The antibody Fv studied here covers a mixed surface on holo-[acyl-carrier-protein] synthase from a Deltaproteobacteria bacterium. Its heavy chain lies across hydrophobic helices fringed with basic residues and reaches a neighboring strand, while its light chain meets a loop. All structures and binding changes come from computation, not from experiment.

Target sequence: MILGIGVDLVEVARLGRALDRFGEKLLSRLFHGSEAAHCGNRRDRAECLAGIFAAKEAFLKALGTGLAQGVKWLDMEVIWNKDNSPHLRVGGRAREIMTGLGAGDSLVSISHDGGFALAMVLLQSRQERGPAHGKSPEARSPGLFTTGG

Starting antibody: VH: DVQLQESGPSLVKPSQTLSLTCSVTGDILFSLFESWIRKFPGNRLEYMGFVNFLGKTDYNPSLKSRISITRDTSKNQYYLDLNSVTTEDTATYYCANLEEGYWGQGTLVTVSA VL: DIVLTQSPATLSVTPGNSVSLSCRASQSIMDALHWYQQKSHESPRLLIKYTKMLQSGIPSRFSGSGSGTDFTLSINSVETEDFGMYFCQQWYQWPLTFGGGTKLEIK

The two are predicted to dock like this:
Amino acid sequence: MILGIGVDLVEVARLGRALDRFGEKLLSRLFHGSEAAHCGNRRDRAECLAGIFAAKEAFLKALGTGLAQGVKWLDMEVIWNKDNSPHLRVGGRAREIMTGLGAGDSLVSISHDGGFALAMVLLQSRQERGPAHGKSPEARSPGLFTTGG
Amino acid sequence: DVQLQESGPSLVKPSQTLSLTCSVTGDILFSLFESWIRKFPGNRLEYMGFVNFLGKTDYNPSLKSRISITRDTSKNQYYLDLNSVTTEDTATYYCANLEEGYWGQGTLVTVSA
Amino acid sequence: DIVLTQSPATLSVTPGNSVSLSCRASQSIMDALHWYQQKSHESPRLLIKYTKMLQSGIPSRFSGSGSGTDFTLSINSVETEDFGMYFCQQWYQWPLTFGGGTKLEIK
Repeated sequence: MILGIGVDLVEVARLGRALDRFGEKLLSRLFHGSEAAHCGNRRDRAECLAGIFAAKEAFLKALGTGLAQGVKWLDMEVIWNKDNSPHLRVGGRAREIMTGLGAGDSLVSISHDGGFALAMVLLQSRQERGPAHGKSPEARSPGLFTTGG
Repeated sequence: DVQLQESGPSLVKPSQTLSLTCSVTGDILFSLFESWIRKFPGNRLEYMGFVNFLGKTDYNPSLKSRISITRDTSKNQYYLDLNSVTTEDTATYYCANLEEGYWGQGTLVTVSA
Repeated sequence: DIVLTQSPATLSVTPGNSVSLSCRASQSIMDALHWYQQKSHESPRLLIKYTKMLQSGIPSRFSGSGSGTDFTLSINSVETEDFGMYFCQQWYQWPLTFGGGTKLEIK
């Protein structure tokens, strides 16, 4: 069951100007070291960080709280799989709220075009059924989302 | 230390737009919740909305489409426009960084014919 | 919107005595309640975040407790500079909302 959906657009140039102005204060407030490191070696650092920020904003919209209830930016971390697909790791208060809603892992997609970064996040209810239906877990978990715990 | 200061007219006529400026001075403040709050006669506080460092906004539904909050980062300022005011909009208006709990001194705006 | 009801509306106290101010939410807000002080002709001053996180520069005679729907601000041994208005504010759900306030005055 879909518990929430969020989408966000971030203008890369605006994030770039904020990075120029605030530097490490912005990076340390909004991004994990792993996220900054992933983007810091790329030709278009601002575009990379804008995608991550959009993913976090989209997650907050899907969660329905924004930064209310003690949710912090650093509760959210974008992790990159070997195929460079994004995965959203959630801790702290944000994870407590997800657990309270009955949500499992979130799904995230990020795209860039025309000076903007776009991200979409889906929250799905936790998958608690076993293999009682005679199918393997891999056959029941299509490539867009894996059940985890 | 950071300081916030509201400025703008103290008297506005009904049906006009109330426009206020928040100026931020002192330590350069990175803020996610550059906000406007108002206090009515009788001490009732109302959250009006915020703008973040990228210009994204959130508004109290009670103000519907009458409110606009914008910013100019190069001037360390952000702005409130409240359209189509009535005498019920008479209040003391505060700008605030809600995340850190810093508030301006407040400015009384009276809406009167 | 989440309604915050503060009681009493006015509380008279002799300096040196201790007081407790109540804030009740119309639904559970977990621990997402902040406390502000506002003295006459001053801006609000954040005292406590998330029920009990005392802010920097706030005297230790202030403390907060509660959860869910019932919250308390306690002031041990009230001092003359403590008189003024006290507001609770929830950060659980948008839009953010404030209580109606409790006036703390000299007895």

Antibody residues carry H: or L: for the heavy or light chain and are numbered sequentially along each; target residues have no prefix. Each mutant is built on, and compared with, the baseline, the best design so far.

## Mutant 1: H:F33I

H:F33I is predicted to improve binding. In CDR-H1, H:Phe33 packs against Leu67, which the smaller isoleucine only grazes. Nearby, H:Leu32 trades Leu30 for Leu26, and H:Phe30 loses its packing and backbone hydrogen bond with Arg29. The loop may settle more comfortably without the ring, but the contacts alone do not explain the gain. This mutant becomes the baseline.

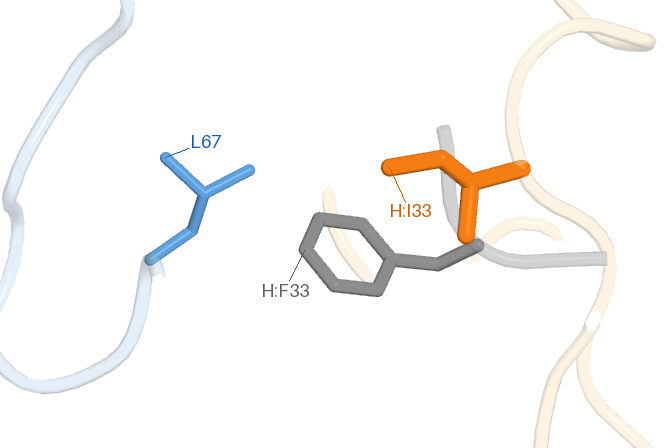
H:F33I beside Leu67, with the old side chain in gray, the new one in orange and the target in blue. Dashes in these pictures mark polar contacts in a single prediction; some don't hold up in repeat predictions, and the text doesn't count them.

## Mutant 2: H:D27G and H:F53H

With H:D27G and H:F53H, predicted affinity decreases sharply. H:Asp27 only brushes Lys25, but H:Phe53 in CDR-H2 nestles among Leu15, Ala18, Leu26, Leu30 and the target's own Phe53. The mutant cannot be placed reliably, so its contacts are unknown. Polar histidine probably suits this oily pocket poorly, though glycine may also loosen CDR-H1.

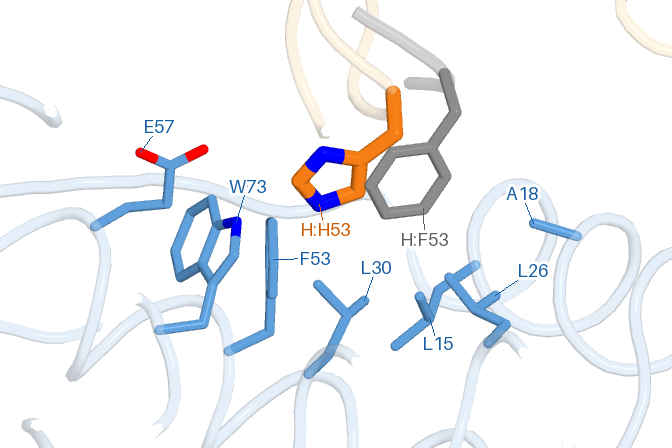
H:F53H laid onto the earlier pose, among Leu15, Ala18, Leu26, Leu30 and Phe53.

## Mutant 3: H:I28P and H:L29M

Combining H:I28P with H:L29M leaves the ranking about the same. Proline keeps isoleucine's contact with Phe22, while the flexible methionine extends from Lys25 to Leu26 and Arg29. Touching more residues brings no clear benefit here, and the baseline stays.

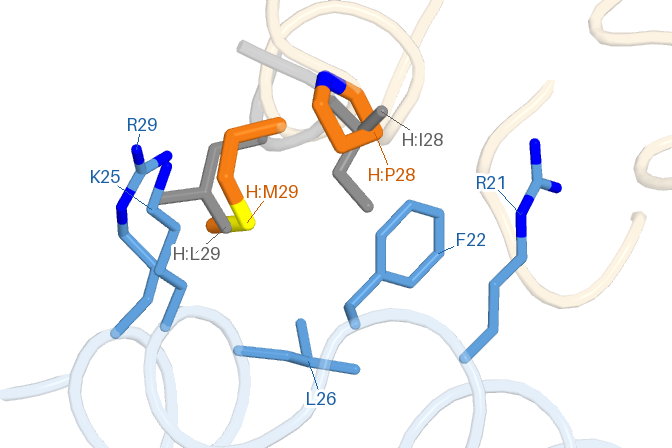
H:I28P and H:L29M near Phe22, Lys25, Leu26 and Arg29.

## Mutant 4: H:F53Y and L:Y50L

The pair H:F53Y and L:Y50L ranks far worse. H:Tyr53 retains Leu26, Leu30 and Phe53 but loses Leu15 and Ala18, perhaps because its hydroxyl is awkward to bury. In CDR-L2, leucine still touches Gly70 but gives up tyrosine's packing on Gln69 and hydrogen bond to the Gly70 backbone. Either loss could matter.

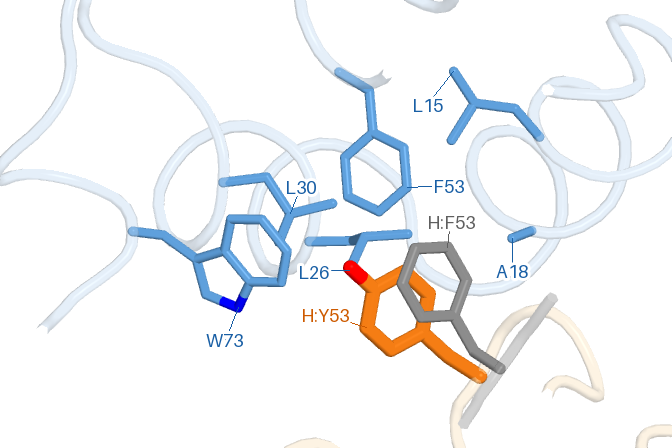
H:F53Y with Leu15, Ala18, Leu26, Leu30 and Phe53.

## Mutant 5: L:M30E

L:M30E has little effect on predicted affinity. The CDR-L1 methionine only skims Gln69 and Arg93, whereas glutamate forms a salt bridge with Arg93. However, L:Asp31 loses its own bridge to that arginine, and H:Glu100 loses one to Arg29. The new charge seems to replace an interaction instead of adding one, and it is not kept.

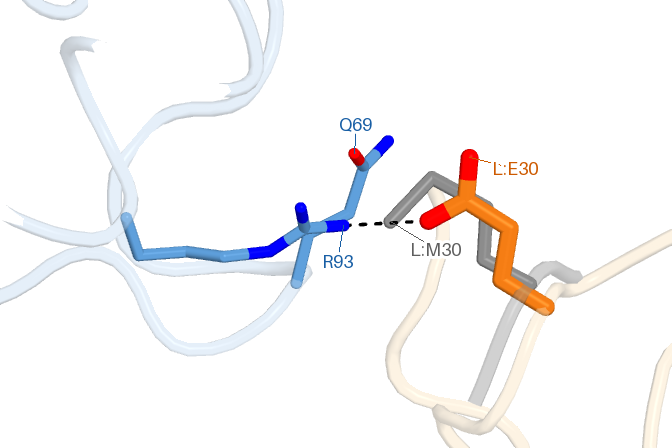
L:M30E beside Gln69 and Arg93.

## Mutant 6: H:K56R and L:W91H

Together, H:K56R and L:W91H are expected to enhance affinity. In CDR-H2, arginine preserves lysine's salt bridge with Asp8 and hydrogen bond to the Leu9 backbone, and also pairs with Glu57. In CDR-L3, histidine keeps tryptophan's packing on Ala68 and backbone hydrogen bond with Gln69. Arginine's broad guanidinium group plausibly suits the acidic patch, although neither substitution is tested alone. Both enter the baseline.

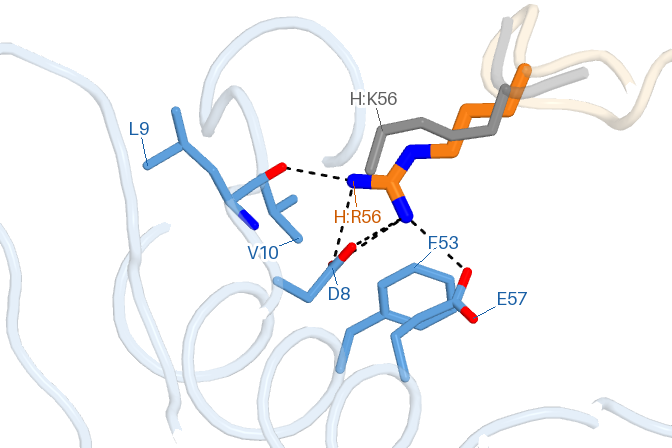
H:K56R with Asp8, Leu9 and Glu57.

## Mutant 7: H:L29M and H:E100D

The ranking hardly moves with H:L29M and H:E100D. Methionine adds Phe22 and Leu26 to leucine's contact with Lys25. In CDR-H3, H:Glu100 has no persistent partner in this baseline, and the shorter aspartate only brushes Arg29. Neither substitution is adopted.

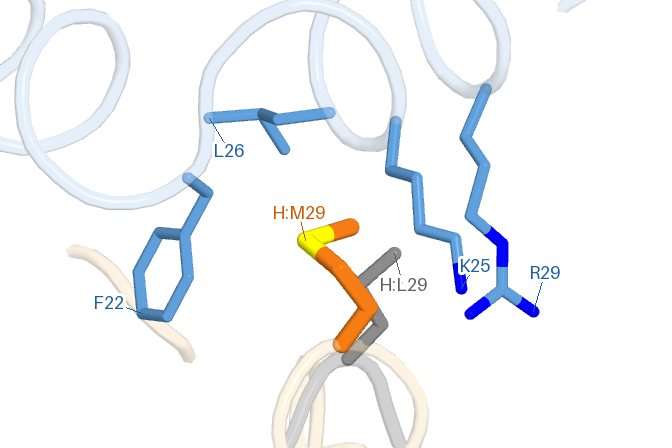
H:L29M near Phe22, Lys25, Leu26 and Arg29.

## Mutant 8: H:I28P

On its own, H:I28P ranks level with the baseline. Isoleucine packs against Phe22, while proline makes only a glancing contact with Lys25. That packing appears dispensable, but proline offers no advantage, so isoleucine stays.

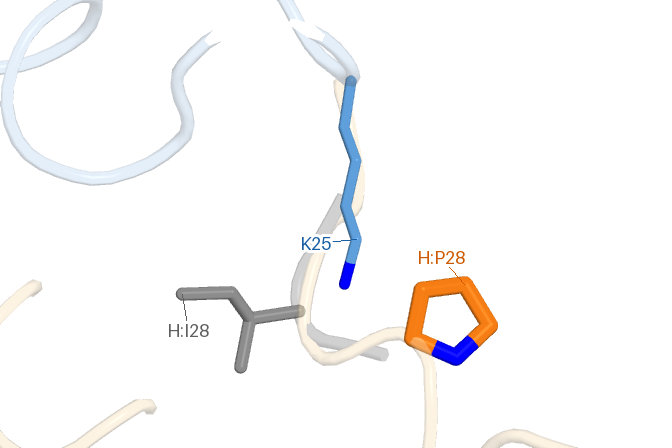
H:I28P near Lys25, with the old binder laid onto the new pose.

## Mutant 9: H:L29I and H:F53V

H:L29I with H:F53V is predicted to impair binding. H:Ile29 keeps Lys25 and adds Arg29, and the backbone of framework H:Ser74 gains a hydrogen bond to Arg21. Valine, however, touches only Phe22, abandoning the pocket that phenylalanine fills. It is hydrophobic but probably too short, though the two substitutions cannot be separated.

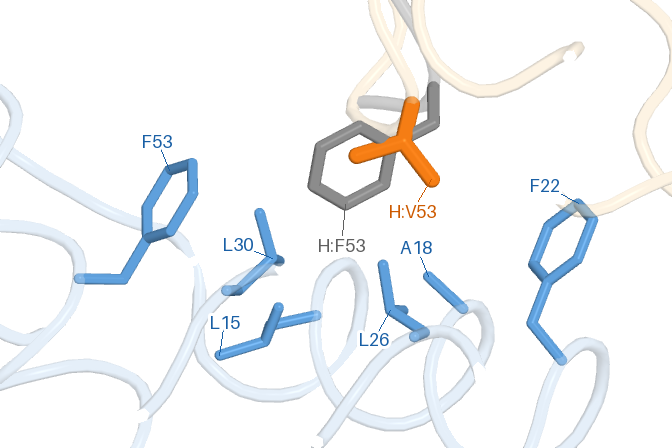
H:F53V with Leu15, Ala18, Phe22, Leu26, Leu30 and Phe53.

## Mutant 10: H:L29M and H:E34I

Predicted affinity increases with H:L29M and H:E34I. Methionine holds Lys25 and adds Phe22, while neither residue at H:34 makes lasting target contact. H:Ser31 and H:Phe53 also close in on Phe22. In exchange, H:Phe53 leaves Leu15 and Ala18, H:Leu54 loses its backbone hydrogen bond to Arg14, and H:Arg71 approaches the like-charged Arg21.

Earlier pairs containing H:L29M were neutral, so replacing the glutamate may help indirectly by reshaping CDR-H1, but no mutant isolates that effect. Both substitutions are carried forward.

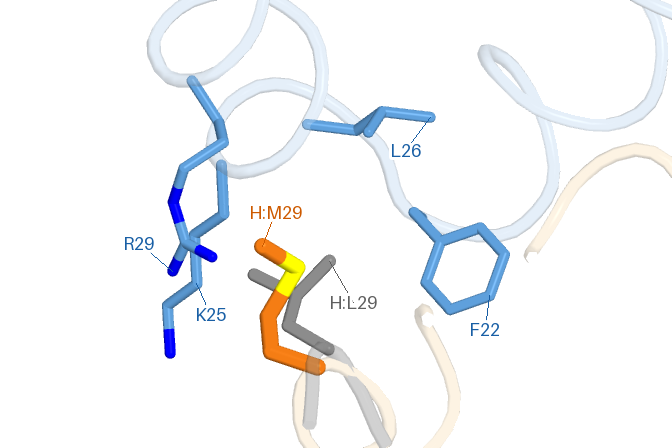
H:L29M beside Phe22, Lys25, Leu26 and Arg29.

## Mutant 11: H:S31W and H:L32I

H:S31W plus H:L32I is expected to hurt considerably. Serine fits against Phe22, but tryptophan finds no stable partner. Leucine packs on Phe22 and Leu26, whereas isoleucine only grazes Leu26 and Arg29. The antibody shifts, and H:Met29 and H:Phe53 lose Phe22 too. Added bulk and altered branching may disrupt a close fit that renewed contacts with Arg14, Ala18 and Arg21 cannot replace.

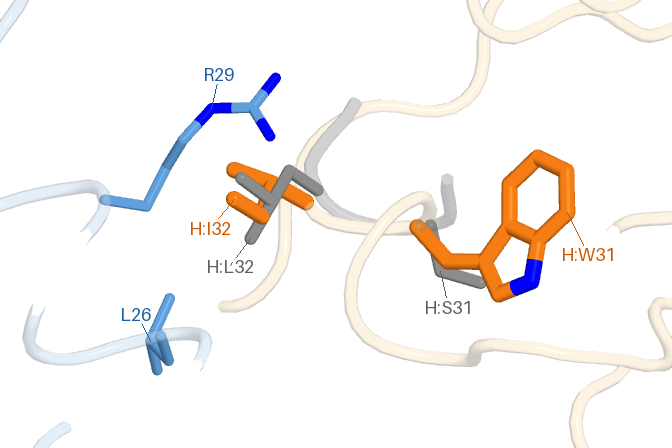
H:S31W and H:L32I near Leu26 and Arg29, with the old binder laid onto the new pose.

## Mutant 12: L:A32Q

L:A32Q ranks worse. Alanine in CDR-L1 lightly touches Gln69, and glutamine lightly touches Gly70 instead. L:Tyr50 loses its packing and hydrogen bond with Gly70, and L:Asp31 loses Arg93. Although H:Leu32 and L:Tyr92 gain contacts, the longer side chain seems to dislodge useful neighbors.

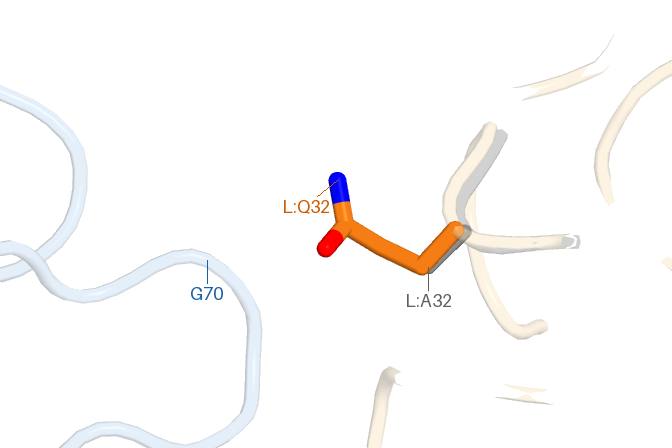
L:A32Q beside Gly70, with the old binder laid onto the new pose.

## Mutant 13: H:S31D and H:L32S

A large drop in predicted affinity follows H:S31D and H:L32S. Aspartate exchanges Phe22 packing for a salt bridge with Arg29, while serine gives up leucine's hold on Phe22 and Leu26. As the antibody shifts, H:Phe30 gains Phe22 and Lys25, but H:Ile28 and H:Met29 leave Phe22 and H:Asp27 loses its bridge to Lys25. An exposed ion pair is probably poor compensation for hydrophobic packing.

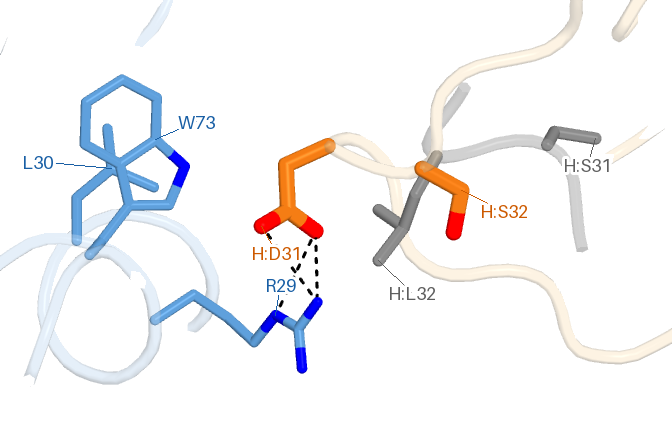
H:S31D and H:L32S near Arg29, Leu30 and Trp73, with the old binder laid onto the new pose.

## Mutant 14: H:S31D and L:Y92N

H:S31D with L:Y92N ranks much worse. Aspartate stays against Phe22 and pairs with Arg21. In CDR-L3, asparagine retains tyrosine's contacts with Gln69 and adds a hydrogen bond. Yet H:Met29 and H:Phe53 lose Phe22, and H:Leu32 loses Leu26. A charge may unsettle this hydrophobic cluster, though removing the tyrosine ring could also cost something.

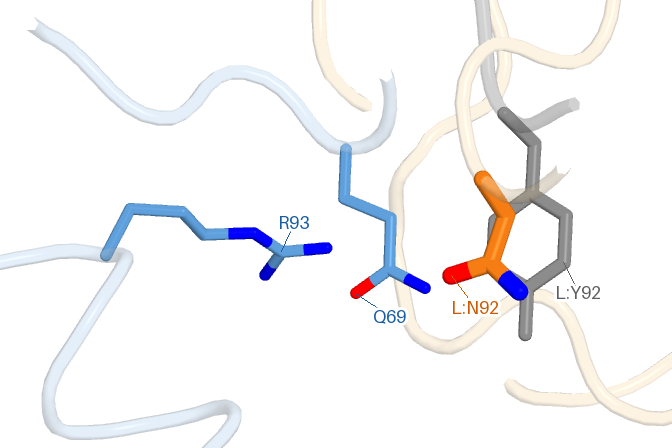
L:Y92N with Gln69 and Arg93.

## Mutant 15: H:S31D and L:A32L

H:S31D and L:A32L are expected to reduce affinity greatly. Aspartate again touches Phe22 and bridges to Arg21, and leucine packs on Gln69 more fully than alanine. But H:Phe53 loses Phe22, H:Tyr78 loses its hydrogen bond to Arg21, and L:Asp31 loses Arg93, as it does with L:A32Q. Aspartate at H:31 recurs in poorly ranked pairs, making it suspect, but it is never tested alone.

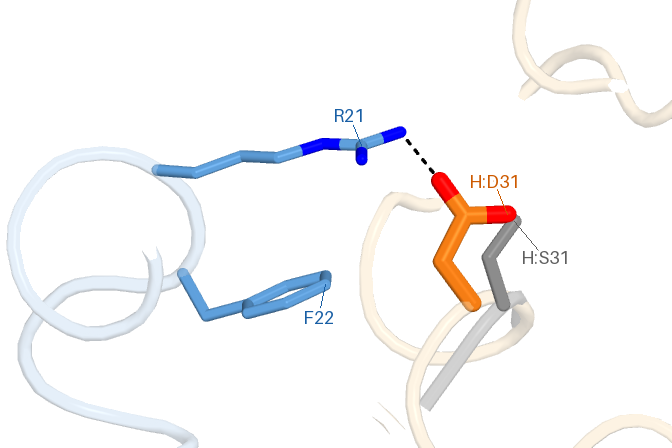
H:S31D beside Arg21 and Phe22, with the old binder laid onto the new pose.

## What the target wants

The best design is mutant 10, which carries H:L29M, H:F33I, H:E34I, H:K56R and L:W91H. It ranks far better than the starting antibody, with a confidently predicted interface.

Final antibody: VH: DVQLQESGPSLVKPSQTLSLTCSVTGDIMFSLIISWIRKFPGNRLEYMGFVNFLGRTDYNPSLKSRISITRDTSKNQYYLDLNSVTTEDTATYYCANLEEGYWGQGTLVTVSA VL: DIVLTQSPATLSVTPGNSVSLSCRASQSIMDALHWYQQKSHESPRLLIKYTKMLQSGIPSRFSGSGSGTDFTLSINSVETEDFGMYFCQQHYQWPLTFGGGTKLEIK

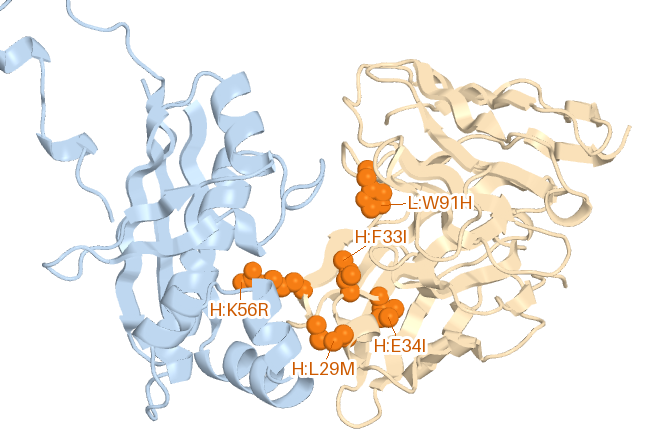
The final complex, with the target in pale blue, the antibody in pale orange and the side chains that differ from the start as orange spheres.

The predictions favor a hydrophobic core: phenylalanine at H:53 against Phe22, Leu26, Leu30 and Phe53, leucine at H:32 against Phe22 and Leu26, and H:Leu54 against Arg14, Leu15 and Phe53. H:Met29 and the small, neutral H:Ser31 complete the fit around Phe22. Isoleucine is preferred to phenylalanine at H:33 and, less certainly, to glutamate at H:34.

Around that core, the favored design matches charges: H:Arg56 with Asp8 and Glu57, H:Asp27 with Lys25, and L:Asp31 with Arg93. Framework H:Asn76 and H:Tyr78 hydrogen-bond to Arg21. At the target loop, L:Tyr50 holds Gly70 while L:His91 and L:Tyr92 engage Gln69, with a small alanine at L:32 apparently leaving room.

Though much of the evidence comes from paired substitutions, the predictions argue against polar or smaller residues at H:53, replacing H:Leu32, bulk or negative charge at H:31, and enlarging L:Ala32. A new salt bridge offers little when it displaces an existing one or comes at the expense of hydrophobic packing.